Scientist: The target is a bacterial regulatory protein, possibly one domain of it: MMISIGYRNYLLAERIVAIVSPETRPTRNLIAGAKERGMLVDATMGKKTKSVIVTNSNHVVLSANSADTIVHRIEMSGEKIRVDEEN
The starting nanobody is: QVQLQESGGGLVQAGGSLRLSCAASGSTFRLFFMGWYRQAPGKEREFVAGIFGNTLPVYADSVKGRFTISRDNDTVYLQMNSLKPEDTAVYYCAADLLSRGGVASGEEYWGQGTQVTVSS

In silico complex, binder last:
């Protein structure tokens, strides 16, 4: 099932392992490591990062949507993904 | 509830090695992040190394290449090689939980700390 992570970017919900805060030092180091490995996906379109998504493929995905917004979309599993939520 | 128990601290000569362990017990379901912070006298606590899930280690720049973190289920290990006097600190194990739905819950747990002293 696909969910929106903002700006017409989509992620398979079943590939999400965790959604973590962008504000902690370990998370900042996680982001930097993913960038060095070529495994960072920046889906913020230049806006402030509000959530950091870890996938089961060890990609790190940056979203301008809050963790609560993304969780709400996951909990509404089976509903259509709303492409206009961030636009 | 999660309890964290550190072990392996002690006194070591500069250039030496120590291995820290931290065992988590209790309701360890959804332990996603486990790691180590340290605090030297008169300084703020700083991040040392951690591991997200079982596969994503992260390190502070000051310890890269000298320290190695690993995890076996609910136990995290920190191998500290080439120790320097500036590594002297109390080392704290930390763990962060995910809530239902896989989001960091804001619940964090800390061990009581283990002293590491590196003499010149």
């Amino acid at each position: 099932m696909m969910i929106s992570i903002g700006y017409r970017n989509y992620l398979l919900a079943e590939r999400i392992v965790a959604i973590v805060s962008p504000e902690t030092r370990p998370t900042r180091n996680l982001i930097a490591g993913a960038k060095e490995r070529g495994m960072l996906v920046d889906a913020t379109m230049g806006k402030k990062t509000k959530s950091v998504i870890v996938t089961n493929s060890n990609h790190v995905v940056l979203s301008a949507n809050s963790a609560d917004t993304i969780v709400h979309r996951i909990e509404m599993s089976g509903e259509k993904i709303r492409v206009d939520e961030e636009n | 509830q999660v309890q964290l128990q550190e072990s392996g601290g002690g006194l070591v000569q500069a250039g030496g090695s120590l291995r820290l362990s931290c065992a988590a017990s209790g309701s360890t379901f959804r332990l996603f992040f486990m790691g180590w912070y340290r605090q030297a006298p008169g300084k703020e606590r700083e991040f040392v190394a951690g591991i997200f899930g079982n596969t994503l280690p992260v390190y502070a720049d000051s310890v890269k290449g000298r320290f190695t973190i690993s995890r076996d289920n609910d136990t995290v290990y920190l191998q500290m090689n080439s120790l320097k006097p500036e590594d002297t600190a109390v080392y704290y194990c930390a763990a962060d939980l995910l809530s239902r739905g896989g989001v960091a819950s804001g619940e964090e747990y800390w061990g009581q700390g283990t002293q590491v002293t590196v003499s010149s």

Colleague: All structures and outcomes here are computed predictions, with no experimental measurement behind them.

Scientist: Numbering each chain sequentially, the first round makes L56->F in the binder's CDR2 and V103->I in CDR3. What happens?

Colleague: L56 rests against target L30 and N58, and V103 against target I19, A67 and V71. The predicted effect is strongly negative, so the starting design remains the incumbent. No reliable binding pose emerges. Both replacements are larger and may crowd their sites, but their effects can't be separated.

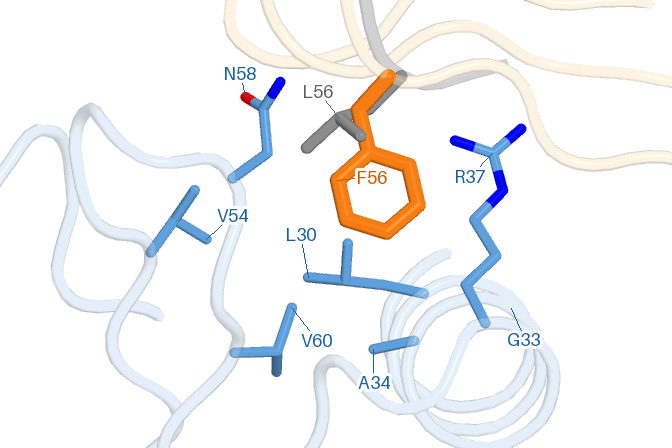
Binder L56->F, with the old side chain gray, the new one orange, and nearby target residues, including L30, V54 and N58, blue. Only one of the repeated predictions is pictured each time, with dashes for its possible hydrogen bonds; some don't hold up in repeat predictions, and the text doesn't count them.

Scientist: What about L97->G, S99->T and G102->L, all in CDR3?

Colleague: L97 and S99 have no stable target contacts, while G102 makes a backbone-to-backbone hydrogen bond with target I19. This design ranks far higher and becomes the incumbent. L102 keeps that bond and adds a contact with target I16. Binder R100 gains a salt bridge to target D68, though Y59 loses its backbone bond to target N29. Leucine plausibly covers a hydrophobic patch that glycine leaves bare, but the three mutations share the credit.

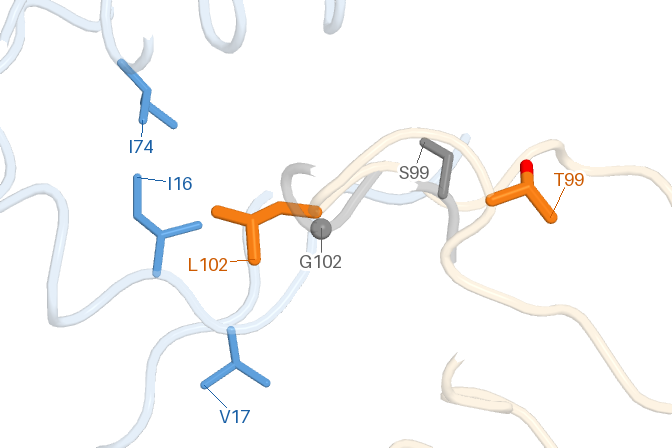
Binder G102->L and S99->T, with target I16, V17 and I74.

Scientist: How do F52->P in CDR2 and R100->H in CDR3 fare?

Colleague: F52 lies against target P26 and L30, and R100 has that bridge to D68. The variant is predicted to bind much more weakly and is dropped. P52 retains only L30, and H100 has no lasting contact. Proline offers less surface than phenylalanine, while histidine is shorter than arginine and mostly uncharged, so either could contribute.

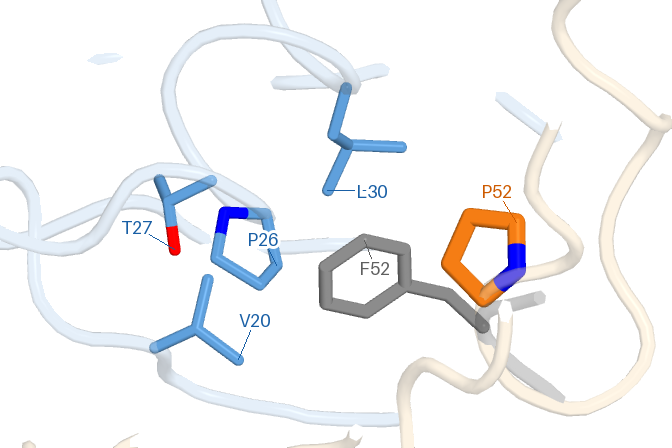
Binder F52->P, with target V20, P26, T27 and L30.

Scientist: And N54->R alone, in CDR2?

Colleague: Binder N54 has no consistent partner on the target. The predicted effect is negative, and the incumbent stays. R54 finds no partner either, but the pose shifts: binder V58 reaches target P26, Y59 bonds to target N29 again, and R100 pairs with target E75. These added contacts don't explain the decline.

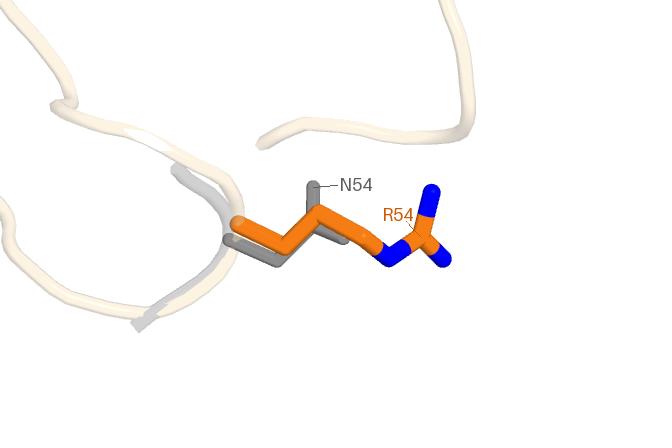
Binder N54->R, with no target residue close enough to draw.

Scientist: What if N54->R comes with L31->I in CDR1?

Colleague: Neither original residue steadily touches the target. The pair ranks higher, and both mutations are carried forward. The new side chains also lack stable contacts. Elsewhere, binder F52 gains target V20, Y59 regains its bond to target N29, and R100 leans on target V71, while L98 loosens from target A18 and V103 from target I19. Since N54->R alone ranks lower, L31->I makes the difference in this background, perhaps by adjusting how the loops sit.

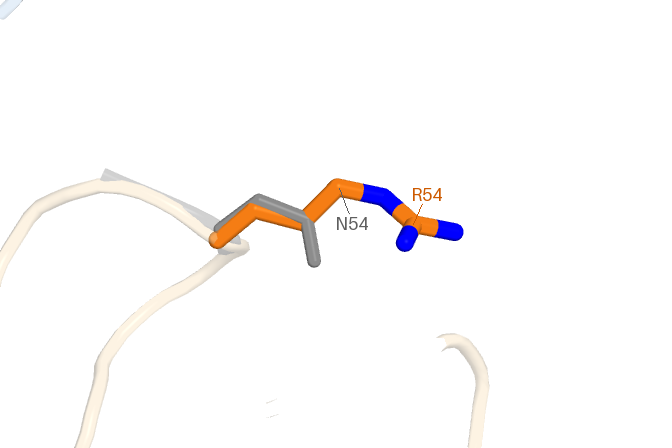
Binder N54->R in the double mutant, with no target residue within drawing range.

Scientist: What does E108->L do in CDR3?

Colleague: E108 makes no sustained contact with the target. The mutant is predicted to bind more tightly and takes over as incumbent. L108 makes none either, so the contacts offer no explanation. An indirect effect of charge or loop shape is possible.

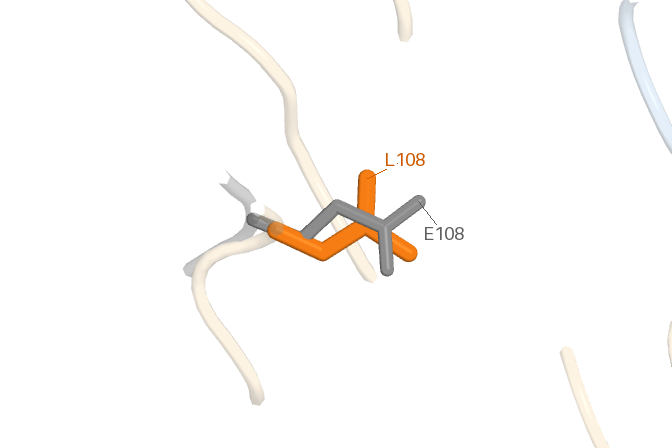
Binder E108->L, with no target residue near enough to show.

Scientist: How about F32->L in CDR1?

Colleague: F32 covers target V17, A18, V20 and V54, a hydrophobic patch on the strands. The mutant ranks lower, so phenylalanine stays. L32 reaches only A18, and binder F52 loses target V20. Leucine is hydrophobic too, but apparently lacks the breadth to span this patch.

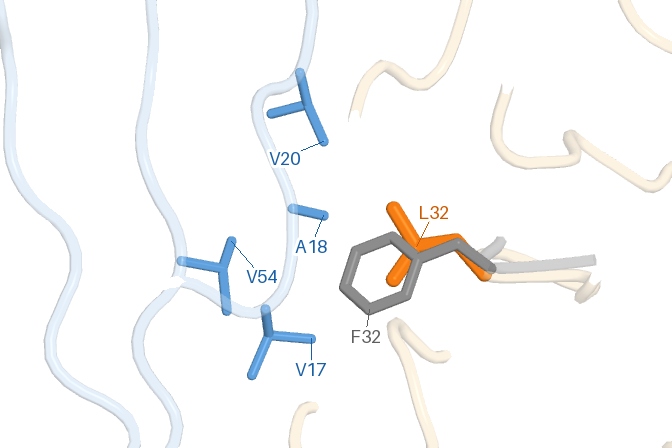
Binder F32->L, with target V17, A18, V20 and V54.

Scientist: Take V58->D in CDR2 with A104->E in CDR3. What follows?

Colleague: Binder V58 sits against P26, N29 and L30 on a target helix, and A104 forms backbone hydrogen bonds with target I19 and S21. The predicted effect is large and negative, and neither mutation is kept. The binder can't be placed with confidence. Burying a carboxylate costs favorable interactions with water, which could be the trouble at either site.

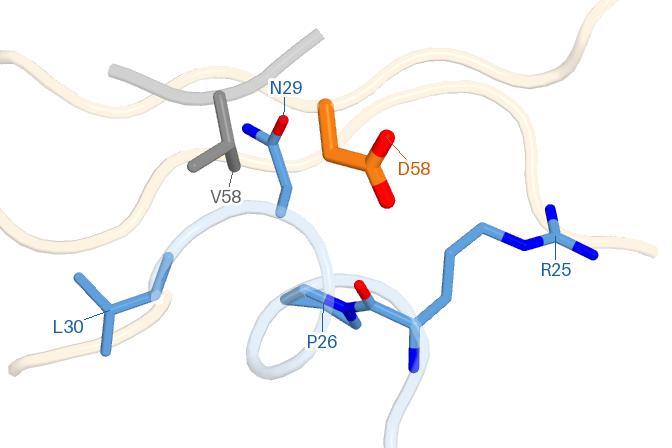
Binder V58->D, with target R25, P26, N29 and L30.

Scientist: And F32->P, V58->R and L102->W together?

Colleague: F32 covers the target's strand patch and V58 its helix, while L102 touches target I16 and V71 and bonds to I19. This variant ranks far below the incumbent, with no dependable pose. Proline may distort CDR1, arginine brings charge to a largely nonpolar site, and tryptophan may be too bulky. Any of them could be responsible.

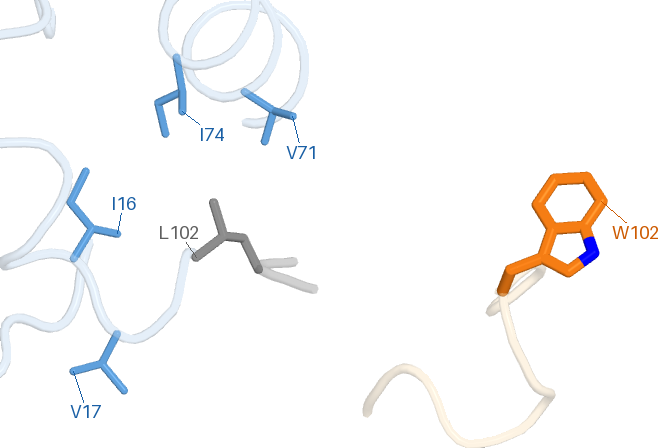
Binder L102->W, laid onto the earlier design's pose, with target I16, V17, V71 and I74.

Scientist: What happens with F52->V by itself?

Colleague: F52 now spans target V20, P26 and L30, linking strand and helix. With valine, the design is predicted to bind far more weakly and is set aside. V52 touches only target V54. Binder F32 loses target V17 and V54, and F33 loses target P26. There are gains, including a salt bridge from binder K64 to target E36, but they don't compensate. The aromatic ring seems to support its neighbors' contacts as well as its own.

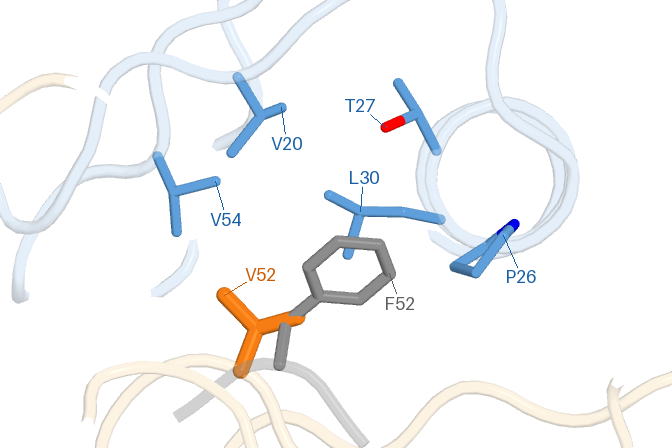
Binder F52->V, with target V20, P26, T27, L30 and V54.

Scientist: What about F52->A with L56->G?

Colleague: Both original residues touch target L30, with F52 also on target V20 and P26, and L56 on target N58. The pair ranks much lower and is discarded. Its placement is uncertain, probably because CDR2 gives up so much hydrophobic surface.

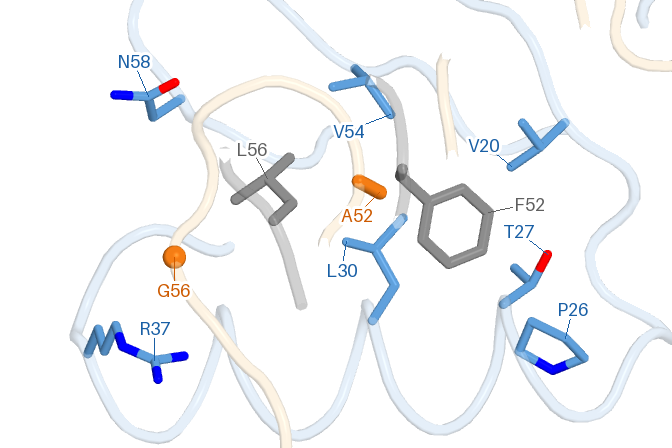
Binder F52->A and L56->G, with target residues including V20, P26, L30 and N58.

Scientist: How does V58->D combine with L102->G?

Colleague: V58 meets target P26, N29 and L30, and the L102 side chain meets target I16 and V71. The predicted effect is sharply negative, leaving the incumbent in place. No trustworthy pose results. Both rounds containing V58->D end this way, which casts suspicion on the charge, although removing leucine may also matter.

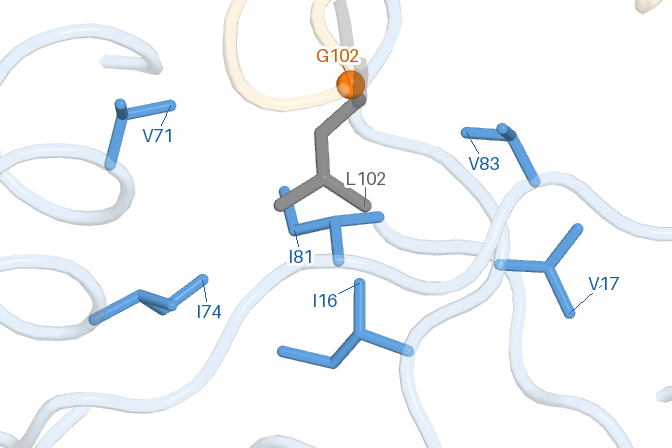
Binder L102->G, with target residues including I16, V17, V71 and I74.

Scientist: What comes of F33->Y, V58->I and L98->G, one in each CDR?

Colleague: F33 touches target P26, V58 holds its helix site, and L98 only grazes target V17 and A18. The combination ranks far lower and isn't kept. Y33 retains P26, I58 contacts target N29 and G33, and G98 has no stable partner. Binder F47, in the framework, trades target R25 and P26 for N29, and F52 loses target V20. Target E36 pairs with binder K64 but also lies near the like charge of binder D61. This suggests a less favorable seating on the helix, with no single mutation isolated.

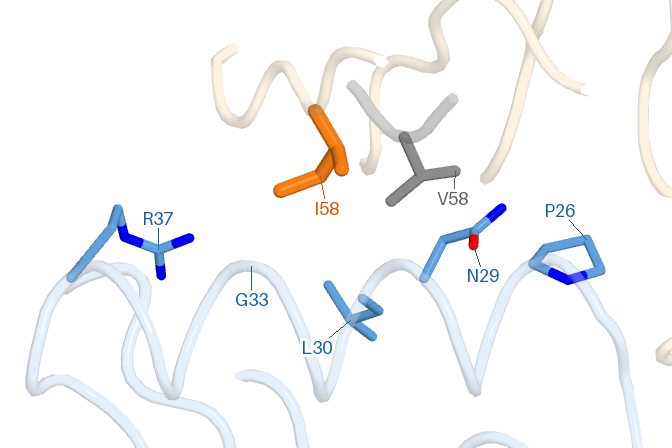
Binder V58->I, with target P26, N29, L30, G33 and R37.

Scientist: And F52->Y, V58->I and G106->Y?

Colleague: F52 and V58 share target P26 and L30, while G106 in CDR3 just brushes target S21 and T24. The variant is predicted to bind much more weakly, so the incumbent stands. There is no reliable pose to inspect. All three mutations add bulk, and Y52 brings a hydroxyl to a nonpolar site, so crowding or an unsatisfied polar group is plausible.

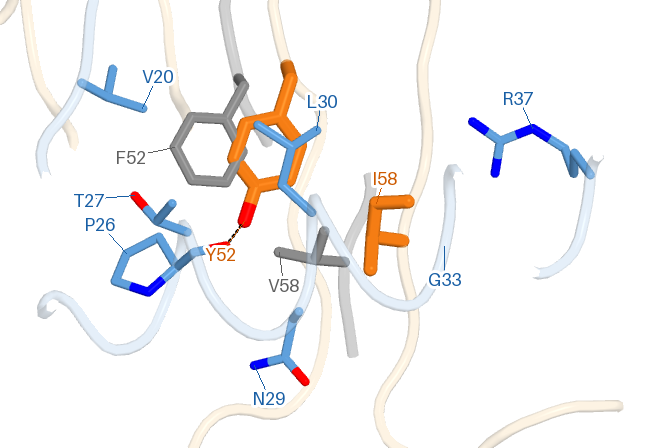
Binder F52->Y and V58->I, with target residues including V20, P26, N29 and L30.

Scientist: What does E107->T do in CDR3?

Colleague: E107 has no regular target contact. The predicted effect is about neutral, and the mutation isn't adopted. T107 has no such contact either, consistent with a side chain that contributes little to the interface.

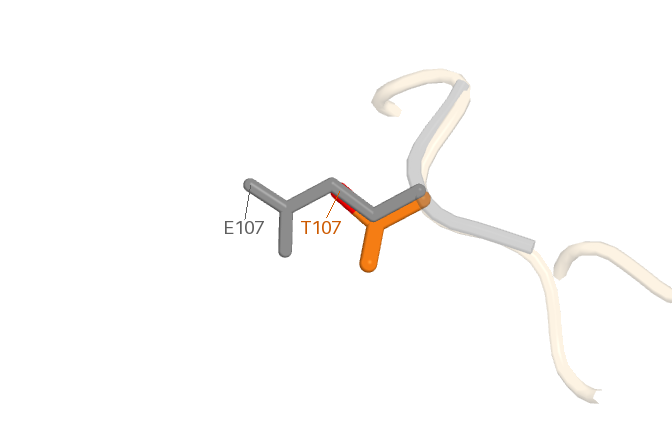
Binder E107->T, with no target residue close enough to appear.

Scientist: How about L56->S, R100->K and L102->S?

Colleague: L56 contacts target L30 and N58, and L102 target I16 and V71. R100 now bridges to target D68 and E75 while lying against V71. This design ranks far lower and is dropped, with no convincing pose. Small, polar serines probably can't replace the leucines' hydrophobic surface, and lysine may not reproduce arginine's bridges.

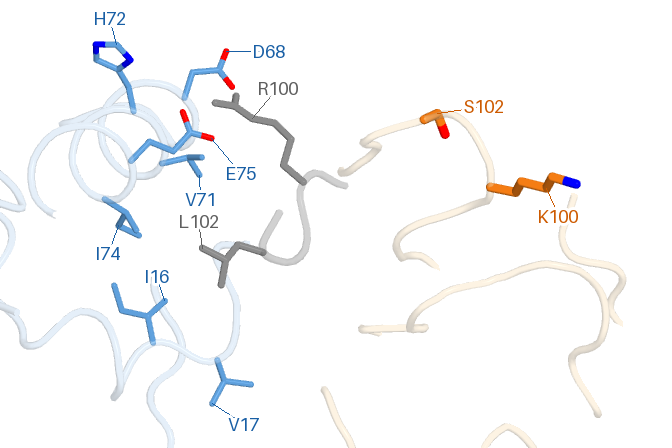
Binder L102->S and R100->K, laid onto the earlier design's pose, with target residues including I16, D68, V71 and E75.

Scientist: What does F52->A do on its own?

Colleague: It removes the ring that meets target V20, P26 and L30. The predicted effect is strongly negative, so F52 stays. Even with L56 intact, the binder has no well-defined placement. As with valine, a smaller side chain seems unable to fill the space between strand and helix.

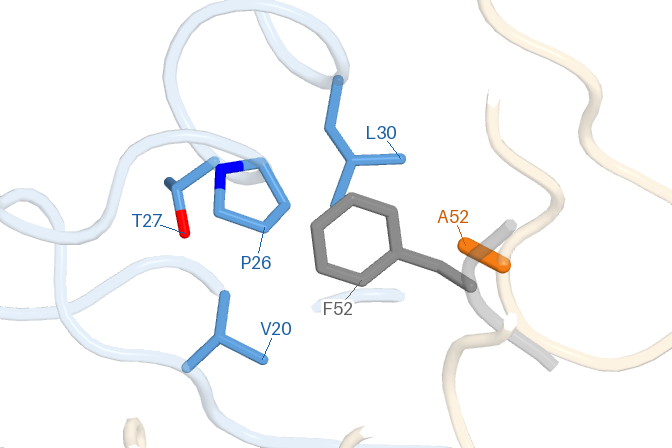
Binder F52->A, with target V20, P26, T27 and L30.

Scientist: And Y59->N in CDR2?

Colleague: Y59 hydrogen-bonds to target N29 through its backbone. The mutant ranks about level with the incumbent, which is retained. N59 makes the same bond, presumably because it doesn't depend on the side chain.

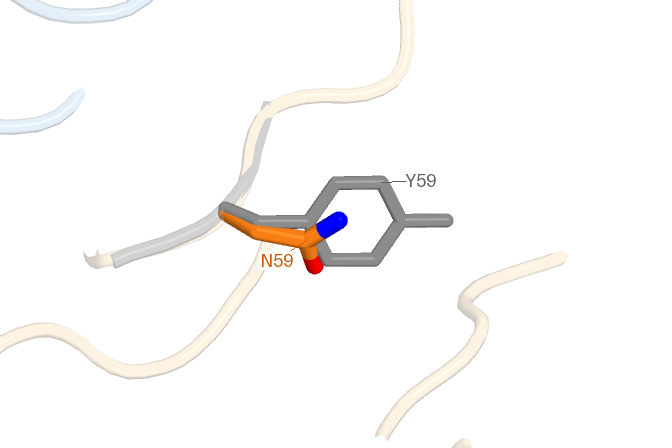
Binder Y59->N, with no target residue near enough to be drawn.

Scientist: What about R100->K with A104->P?

Colleague: R100 engages target D68, E75 and V71, and A104 pairs with the backbone of target I19 and S21. The variant is predicted to bind more weakly and isn't carried forward. K100 has no lasting contact, P104 touches target V20 without either hydrogen bond, and binder F52 loses V20. Proline has no backbone NH to donate, and lysine lacks arginine's broad, forked head, so both may contribute.

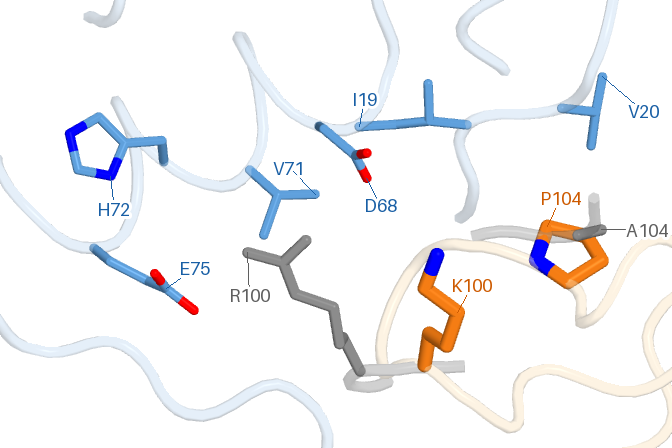
Binder R100->K and A104->P, with target residues including I19, V20, D68 and E75.

Scientist: Which design is best overall?

Colleague: The one carrying L31->I, N54->R, L97->G, S99->T, G102->L and E108->L. It ranks far higher than the start, and its interface is predicted with confidence. Its sequence is: QVQLQESGGGLVQAGGSLRLSCAASGSTFRIFFMGWYRQAPGKEREFVAGIFGRTLPVYADSVKGRFTISRDNDTVYLQMNSLKPEDTAVYYCAADGLTRGLVASGELYWGQGTQVTVSS

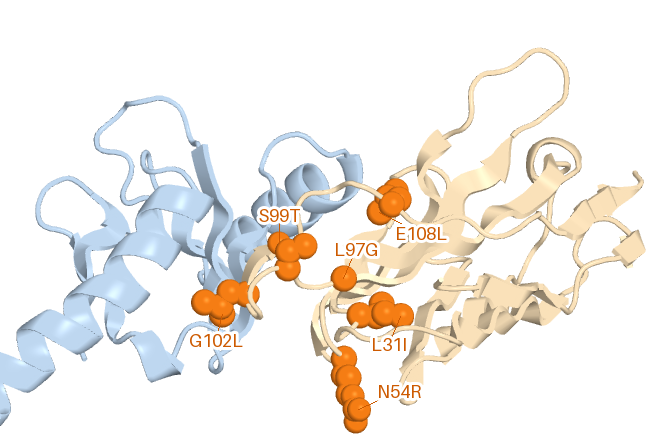
The whole final complex, with the target pale blue, the binder pale orange, and side chains that differ from the start as orange spheres.

Scientist: So what does this target want from a binder?

Colleague: The predictions favor well-fitted hydrophobic side chains across its strands and adjoining helix. The clearest cases are binder F32, over target V17, A18, V20 and V54, and binder F52, between target V20, P26 and L30. Binder F33, F47, L56 and V58 extend that cover along the helix, with hydrogen bonds from T55 to target N58 and from the Y59 backbone to target N29.

In CDR3, they favor leucine at 102 against target I16 and V71, valine at 103 against target A67, and backbones at 102 and 104 free to pair with target I19 and, for 104, S21. Arginine at 100 suits the acidic target D68 and E75. These preferences come from combined mutations, so they are less certain individually.

The predictions argue against shrinking F32 or F52 and, more tentatively, against charge or extra bulk at binder 58, small residues at 56 or 102, and proline or glutamate at 104. They also favor I31 and L108, so positions without direct target contacts deserve attention too.